Reading a nanobody interface with a HEPN domain protein

The target is a Cthe-2314-like HEPN domain-containing protein from Nitrosomonas oligotropha: MNSEIITIIREIEHLQERLNANHQIIFSKIHNIQSSDRRLTVFTQLFGILDRAKMGFEYSHFSLNSEEIKASMFSGLTNDEFIQRVNSFIHFIAIEMNHAYFSVIEAFLRQILRVSAKNSPQNFWELKESILKTLNLQQWAEFLRFYSYIRNTQHNNGLFFPSDQKDVEVSYKGKIFPFICAQKIEFLNPDLRLILVSDGNSFVYDVCTSEKIIALPYIPDPSHFEYTPISEV

The starting binder is a 119-residue nanobody: QVQLVESGGGLVQAGGTLKLSCAASGSGFFFPKMAWYRQAPGKQRELVASISLLDFTDYADSVKGRFTISKDNAENTLYLRMNSLKPEDTAVYYCKARGWFRGRYVDYWGQGTQVTVSS

This is the structural model for those sequences.
């Protein structure tokens, strides 16, 4: 197993610690907040998504370093075929981690607008603009714009298909990223996906602690459902 | 056509401080990982310190507490601050940057900078 997978696992663990810290800070900042409040459950849900992604990276690491796993689950493959299968799985986990993580954030933002501004958000571009304006969070405009272009490619099998059919250059964290019509974006690697996860956590925290949102007595979580753990079934 | 250029090496007395820099050019994107390696005469090149895109750092045991790795993402510049230098730290120090090209990680190396610590 290579150092990249170990680095990714450690970065996920660090991001999970930050999610827990933000949960605890919000718990202490809002008097008598219930554990079912969406400002708390969003962090728990994001933590769980990262935990499942970490399990996939840990499995990939063990597979590369265990003759037992290779023999039982990958028998009959050449070494190159085996490595290709593991790398393909790593790529899949990184992509699906982002999809799940940001799907939770988008649903969270819609719930925030529903209870704070009585909006009915239509598409993601309107959703992000409404959040930024309503909560005065313009420092997040660059991040949300960058994510919105990546989101477009994720819904088009990795290809960029803007409605205006124009190529665009998008600034993010001091770099410029090209999005070329009808082409896959080639700059998106697992590490950049974790940068997006990191900013997503900080953005959700700033939403929860914004003046309008922190003052609300309770925000319900319409998606909340308790699952029976597998070990108890 | 990524190029890495190290600077800041030189001669220093034991117990001294030195700051190495590595300027990366030819890439418009983030480097997923950057690192300092060193090679003493007659020895294999060894990792000194690394820093990830999220600022997760690793250090060789021999330099923990004495060396600090840092970066400036806007300038694509990597740094190594070396305190409490020992004669054993004498080596050529190499910058390494891990890039991303055509769906794969790709490693780039600098030419190295000499650090000499006199007793």
């Amino acid at each position: 197993m290579n150092s990249e997978i170990i680095t990714i696992i450690r970065e996920i663990e660090h991001l999970q610690e930050r999610l827990n810290a933000n949960h605890q800070i919000i718990f202490s900042k809002i008097h008598n907040i219930q554990s079912s409040d969406r400002r708390l459950t969003v962090f728990t849900q994001l933590f769980g998504i990262l935990d499942r992604a970490k399990m996939g990276f840990e499995y990939s690491h063990f597979s590369l370093n265990s003759e037992e796993i290779k023999a039982s689950m990958f028998s009959g493959l050449t070494n190159d075929e085996f490595i290709q299968r593991v790398n393909s799985f790593i790529h899949f986990i990184a992509i699906e981690m982002n999809h799940a993580y940001f799907s939770v954030i988008e649903a969270f933002l819609r719930q925030i607008l529903r209870v704070s501004a009585k909006n009915s958000p239509q598409n993601f571009w309107e959703l992000k603009e409404s959040i930024l304006k309503t909560l005065n969070l313009q420092q997040w405009a660059e991040f949300l714009r960058f994510y919105s272009y990546i989101r477009n490619t994720q819904h088009n099998n990795g290809l960029f298909f803007p409605s205006d059919q124009k190529d665009v250059e998008v600034s993010y964290k001091g770099k410029i990223f090209p999005f070329i019509c009808a082409q896959k974006i080639e700059f998106l690697n697992p590490d950049l996906r974790l940068i997006l996860v990191s900013d997503g956590n900080s953005f959700v925290y700033d939403v929860c602690t914004s003046e309008k949102i922190i003052a609300l007595p309770y925000i319900p979580d319409p998606s909340h459902f308790e699952y029976t753990p597998i070990s108890e079934v | 056509q990524v190029q890495l250029v190290e600077s800041g090496g030189g001669l220093v007395q034991a117990g001294g401080t030195l700051k190495l820099s590595c300027a990366a050019s030819g890439s418009g994107f983030f480097f997923p990982k950057m690192a300092w390696y060193r090679q003493a005469p007659g020895k294999q090149r060894e990792l000194v310190a690394s820093i990830s895109l999220l600022d997760f750092t690793d250090y060789a045991d021999s330099v923990k507490g004495r060396f600090t790795i840092s970066k400036d993402n806007a300038e694509n510049t990597l740094y190594l601050r070396m305190n409490s230098l020992k004669p054993e730290d004498t080596a050529v120090y190499y910058c390494k940057a891990r890039g991303w090209f055509r769906g794969r990680y790709v490693d780039y190396w600098g030419q190295g900078t000499q650090v000499t610590v006199s007793s």

The site includes a helix carrying target E4, T7, R10, E11 and H14, helical residues around H91 and from P190 to I195, and a strand bearing K175 and F177. Numbering is sequential along each chain and follows no antibody scheme. Nothing here has been assayed: all structures and effects on binding are model predictions. Substitutions are always in the binder, and each trial is made on and compared with the reference, the best design so far.

1. In CDR1, F30 rests against target K173, K175, F177 and L192, and P32 against target D191. What do F30→W and P32→R do? The pair is predicted to be deleterious, so the start remains the reference. The model cannot place this variant reliably, leaving no contacts to explain the result.

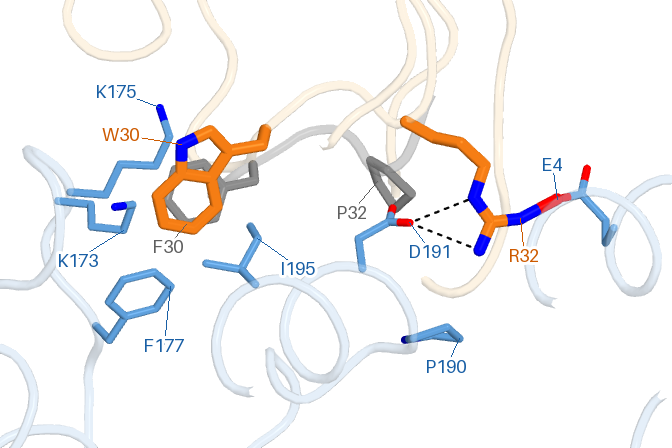
F30→W and P32→R near target K175, F177 and D191, with old side chains in gray, new ones in orange and target residues in blue. Throughout, dashed lines are the polar contacts of just the one model drawn; the text goes by what most predictions agree on, which may be fewer bonds.

2. Binder K33 hydrogen-bonds to target T7, while Y105 in CDR3 touches target E4 and hydrogen-bonds to D191. How do K33→T and Y105→W fare? They are predicted to be strongly deleterious and are dropped. Both original hydrogen-bonding groups are gone, but without a dependable binding pose the cause stays open.

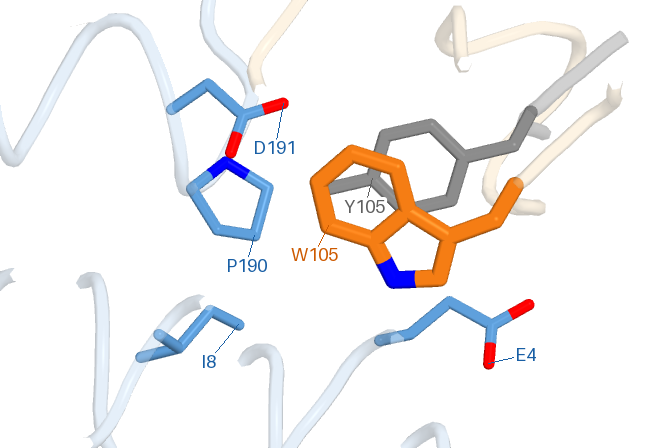
Y105→W with target E4, I8, P190 and D191.

3. L53 in CDR2 lies against target D191 and I195, and R98 in CDR3 forms a salt bridge with target E4. What follows from L53→F and R98→S? The combination is predicted to be beneficial and becomes the reference. F53 meets target T7, E11 and D191, while S98 makes no lasting contact. The binder shifts: its F29 leaves the target, and its F31 reaches target K173 and K175. This repacking may outweigh the lost salt bridge, though neither substitution can be credited alone.

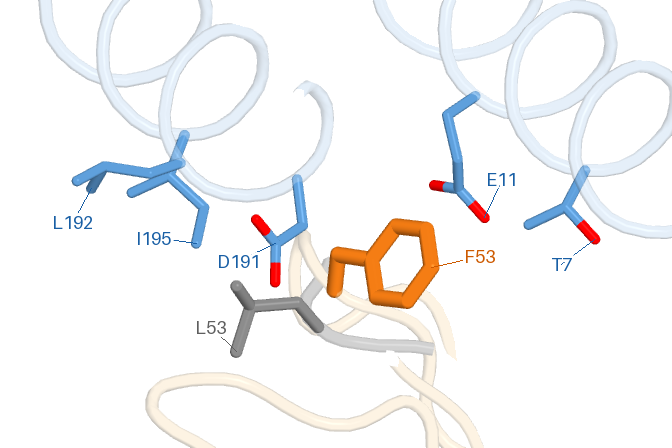
L53→F with target T7, E11, D191 and I195.

4. F56 in CDR2 now sits against target H14 and R18, and binder Y105 against target E4. What is the effect of F56→R with Y105→W? This trial is predicted to be beneficial, and both are kept. R56 still touches H14 and adds a salt bridge to target E11, while W105 stays on E4. The new charge pair is the likeliest gain. Tryptophan at 105, rejected alongside K33→T, is tolerated in this setting.

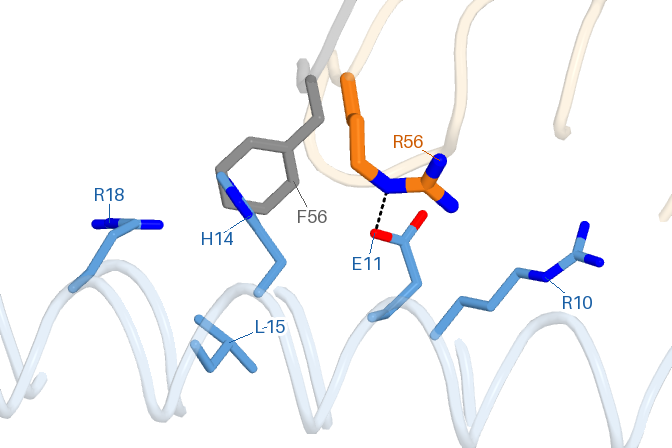
F56→R with target R10, E11, H14 and R18.

5. Binder P32 has no consistent partner at this stage, and W105 leans on target E4. Where do P32→L and W105→Y lead? Predicted to be beneficial, they give a new reference. The tyrosine hydrogen-bonds to E4, binder R56 gains a hydrogen bond to target H14, and binder W100 reaches target H91. L32 finds no steady partner either, so any contribution from it may come through loop shape.

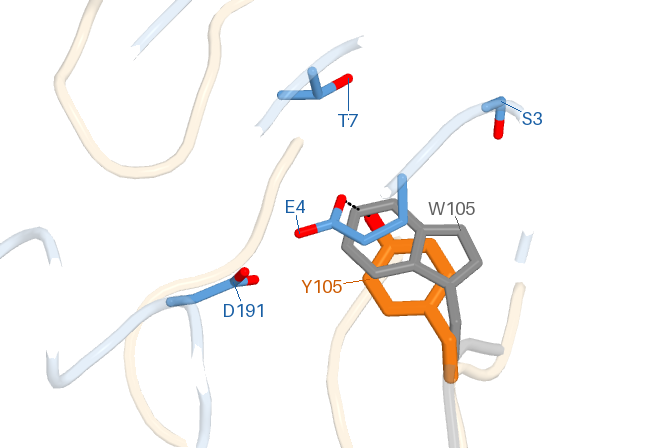
W105→Y with target S3, E4, T7 and D191.

6. R104 in CDR3 only grazes target Q84, whereas its neighbor Y105 both contacts and hydrogen-bonds to target E4. What about R104→S and Y105→F? The result is predicted to be neutral, and the reference stands. S104 just brushes target N87, and F105 keeps the contact with E4 without the bond. The ring may matter more than its hydroxyl here.

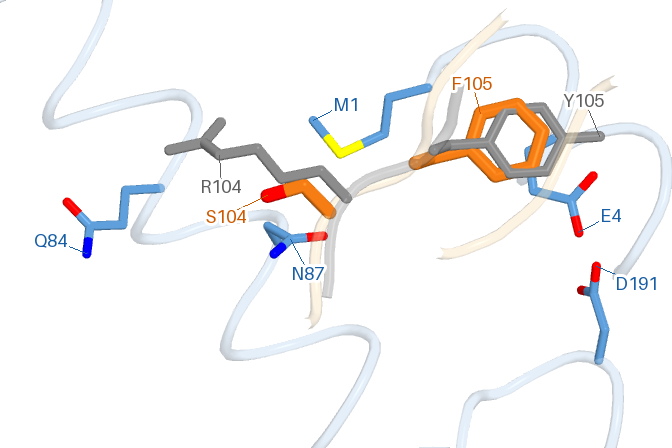
Y105→F and R104→S with target E4, Q84 and N87.

7. Binder R56 pairs with target E11 and hydrogen-bonds to H14, and the backbone of G103 in CDR3 bonds to target N87 and H91. How does the design respond to R56→G and G103→V? The change is predicted to be deleterious and is discarded. V103 preserves both backbone bonds, but G56 has no side chain to engage the helix. Losing the arginine is therefore the more plausible cost.

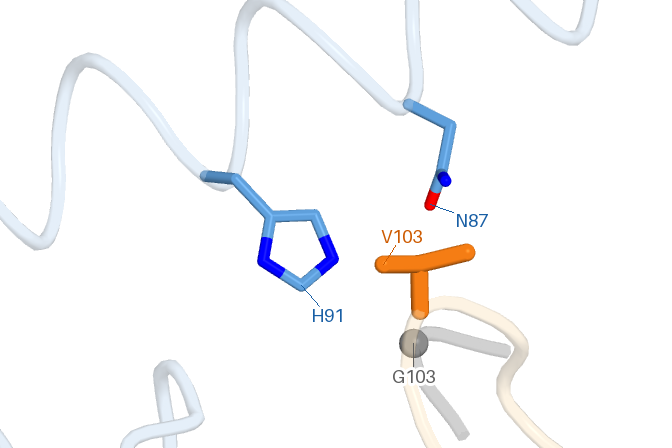
G103→V with target N87 and H91.

8. Binder F53 nestles among target T7, E11, D191, L194 and I195, and G103 bonds through its backbone to target N87 and H91. What happens with F53→Y and G103→L? They are predicted to be strongly deleterious, leaving the reference unchanged. Y53 gains a hydrogen bond to D191 but loses T7, and L103 loses hold of the target. Binder R56 and Y105 each give up a hydrogen bond too, so the one new bond apparently cannot offset the wider disturbance.

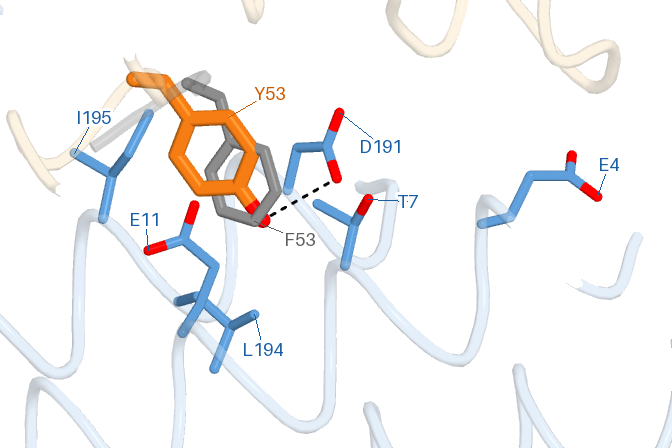
F53→Y with target E11, D191, L194 and I195.

9. Binder F30 covers target K175, F177 and F187, and F31 covers target K173, K175, F177, L192 and I195. What comes of F30→L and F31→L? The double substitution is predicted to be deleterious and is not kept. L30 retains only F177, and L31 only L192 and I195. Leucine is hydrophobic too, but probably lacks the broad face needed to span the target's rings and the carbon chains of its lysines.

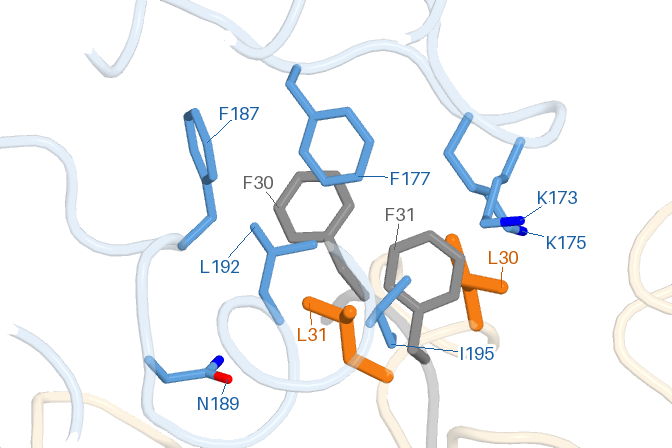
F30→L and F31→L with target K175, F177, F187 and L192.

10. Binder F30 lies on target K175, F177 and F187, and S52 in CDR2 hydrogen-bonds to target E11. How do F30→I and S52→A compare? This variant is predicted to be deleterious, so the reference holds. I30 no longer reaches F187, and A52 touches E11 but has no hydroxyl to offer it. Either loss could be responsible.

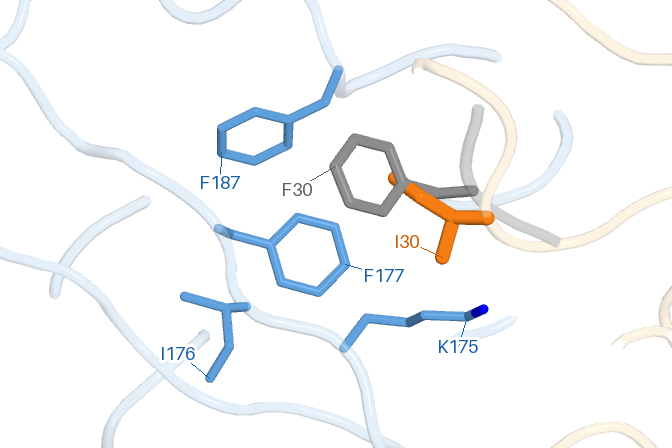
F30→I with target K175, F177 and F187.

11. Binder F53 sits between target E11 and the D191–I195 stretch, and Y105 hydrogen-bonds to target E4. What results from F53→R and Y105→H? The trial is predicted to be strongly deleterious, and neither substitution survives. R53 forms salt bridges with target E4 and E11 but loses T7 and L194, and H105 touches E4 without bonding. Binder R56 loses its own bridge to E11, suggesting that the two arginines compete for one carboxylate.

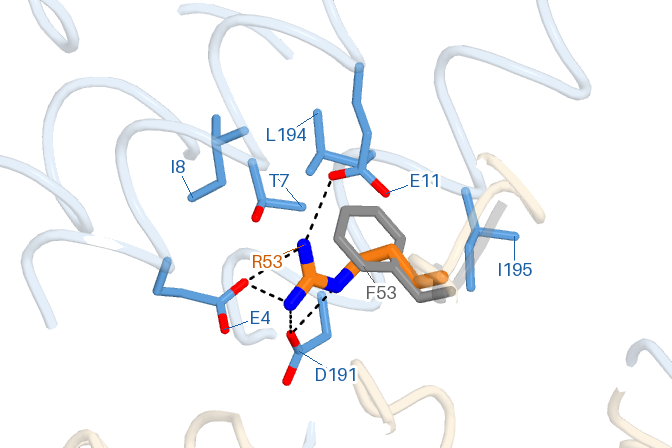
F53→R with target E4, E11, D191 and I195.

12. Binder F31 spans target K173, K175, F177, L192 and I195, and L54 in CDR2 touches target E11 and I195. What do F31→W and L54→H bring? Together they are predicted to be strongly deleterious and are set aside. No trustworthy pose emerges, so extra bulk at 31 and polarity at 54 are only possible explanations.

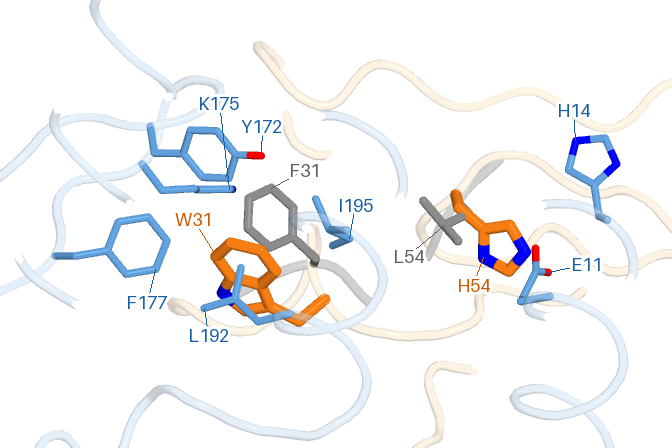
F31→W and L54→H, overlaid on the reference pose, with target E11, K175, F177 and I195.

13. F29 in CDR1 currently has no stable contact, and binder F53 touches target T7, E11, D191, L194 and I195. How do F29→Y and F53→L play out? They are predicted to be beneficial, and the variant becomes the reference. Y29 settles on target K175, F177 and F187, with a backbone hydrogen bond to K175. L53 keeps D191, L194 and I195 and bonds to E11 through its backbone. The binder moves again, bringing its F30 onto target L192 and I195 and its L32 onto E4, while F31 withdraws. The gain seems to lie in this overall fit, since the opposite swap at 53 was also part of an improvement.

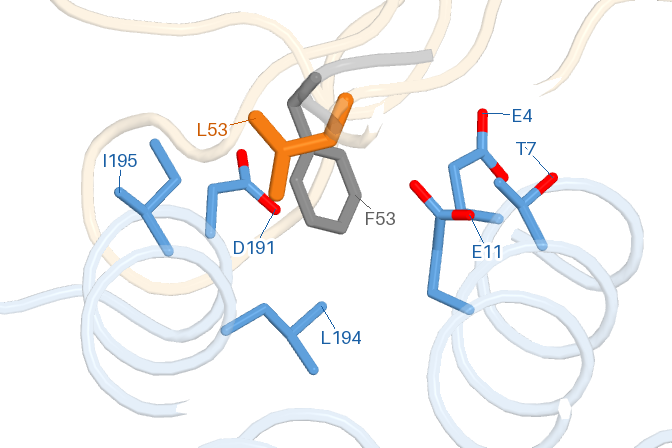
F53→L with target E11, D191, L194 and I195.

14. Binder F31 now only skims target D191, while L32 rests on target E4, T7 and I8. What is the outcome of F31→M and L32→P? The pair is predicted to be strongly deleterious and is rejected. M31 has no steady partner, P32 only grazes D191, and binder Y29 and F30 both lose target K175. In this pose, proline probably forfeits leucine's packing and may also reshape CDR1.

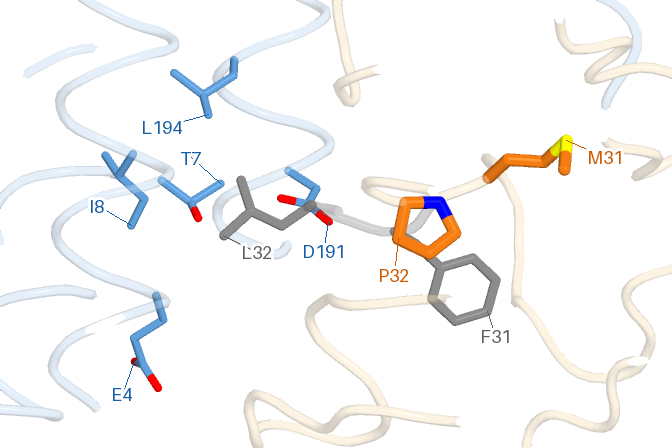
L32→P and F31→M with target E4, T7, I8 and D191.

15. Binder R56 lies along target R10 and H14 and bridges to E11, while G103 makes only slight contact with target N87. What do R56→N and G103→L produce? The effect is predicted to be strongly deleterious, so the reference stays. N56 hydrogen-bonds to E11 and H14, and L103 contacts target N87 and H91, but binder Y105 loses target I8 and D191. Neutral hydrogen bonds may be a poor exchange for the salt bridge, or leucine may displace CDR3.

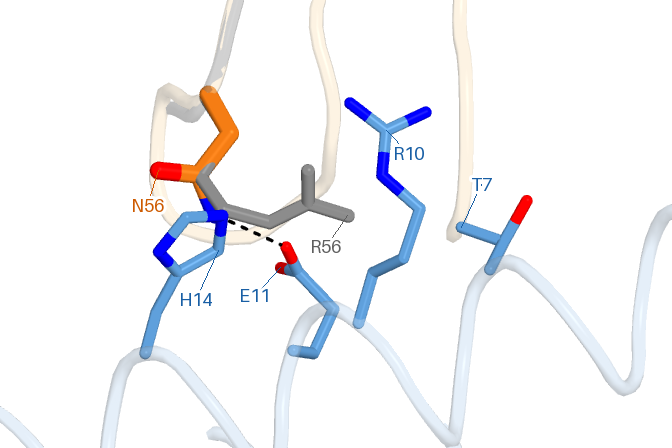
R56→N with target R10, E11 and H14.

16. Binder F30 now covers target K173, K175, F177, L192 and I195, and Y105 touches target E4, I8 and D191, hydrogen-bonding to D191. How do F30→R and Y105→W turn out? Both are dropped, as the pair is predicted to be strongly deleterious. R30 keeps only I195 and W105 only E4, and binder Y29 loses its backbone bond to K175. A positive charge likely suits a hydrophobic patch edged by lysines poorly, though the losses at 105 may also count.

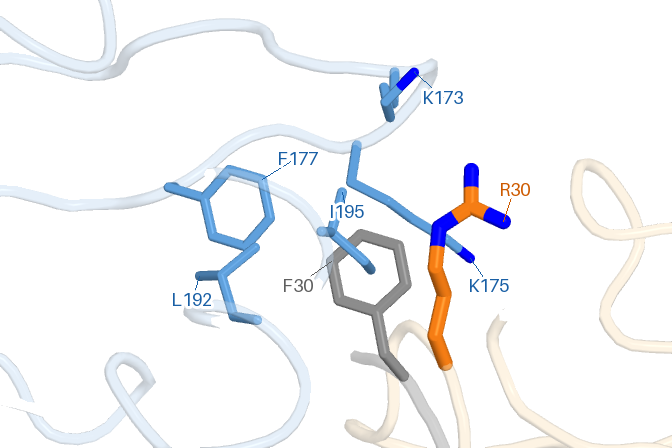
F30→R with target K173, K175, F177, L192 and I195.

The best design comes from trial 13 and carries F29→Y, P32→L, F56→R and R98→S, with L53 and Y105 back to their starting identities. It ranks far above the start and has a confidently predicted interface: QVQLVESGGGLVQAGGTLKLSCAASGSGYFFLKMAWYRQAPGKQRELVASISLLDRTDYADSVKGRFTISKDNAENTLYLRMNSLKPEDTAVYYCKASGWFRGRYVDYWGQGTQVTVSS

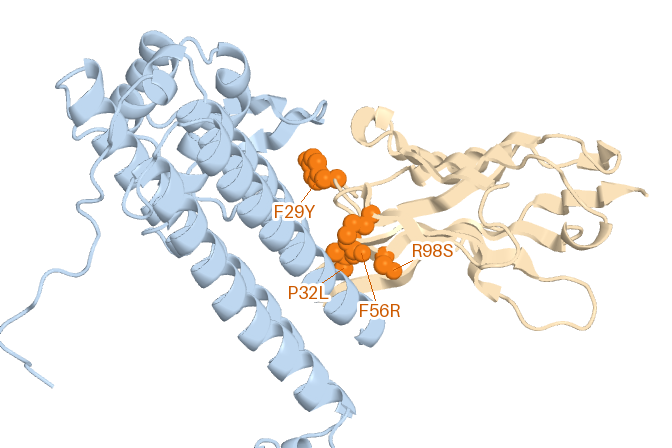
The final complex, with the target in pale blue, the binder in pale orange and side chains that differ from the start as orange spheres.

What does this target want from a binder? Every trial pairs two substitutions, so single-position preferences are inferences. The predictions favor aromatic rings at binder positions 29 and 30, covering target K173, K175, F177, F187 and L192, and leucine at 32 against target E4, T7 and I8. In CDR2 they favor surrounding target E11 with a serine hydroxyl at 52, backbone bonds from 53 and 54, and an arginine at 56. The side chains at 53 and 54 are best kept hydrophobic, facing target L194, I195 and L15. In CDR3, W100 lies on target I90, H91 and P190, though it is never varied, and position 105 suits an aromatic ring, with tyrosine reaching D191.

The predictions disfavor variants that replace F30, put tyrosine or arginine at 53, remove R56, enlarge G103 or restore proline at 32 once leucine is engaged. A new hydrogen bond or salt bridge is not predicted to be enough when neighboring contacts are lost along with it.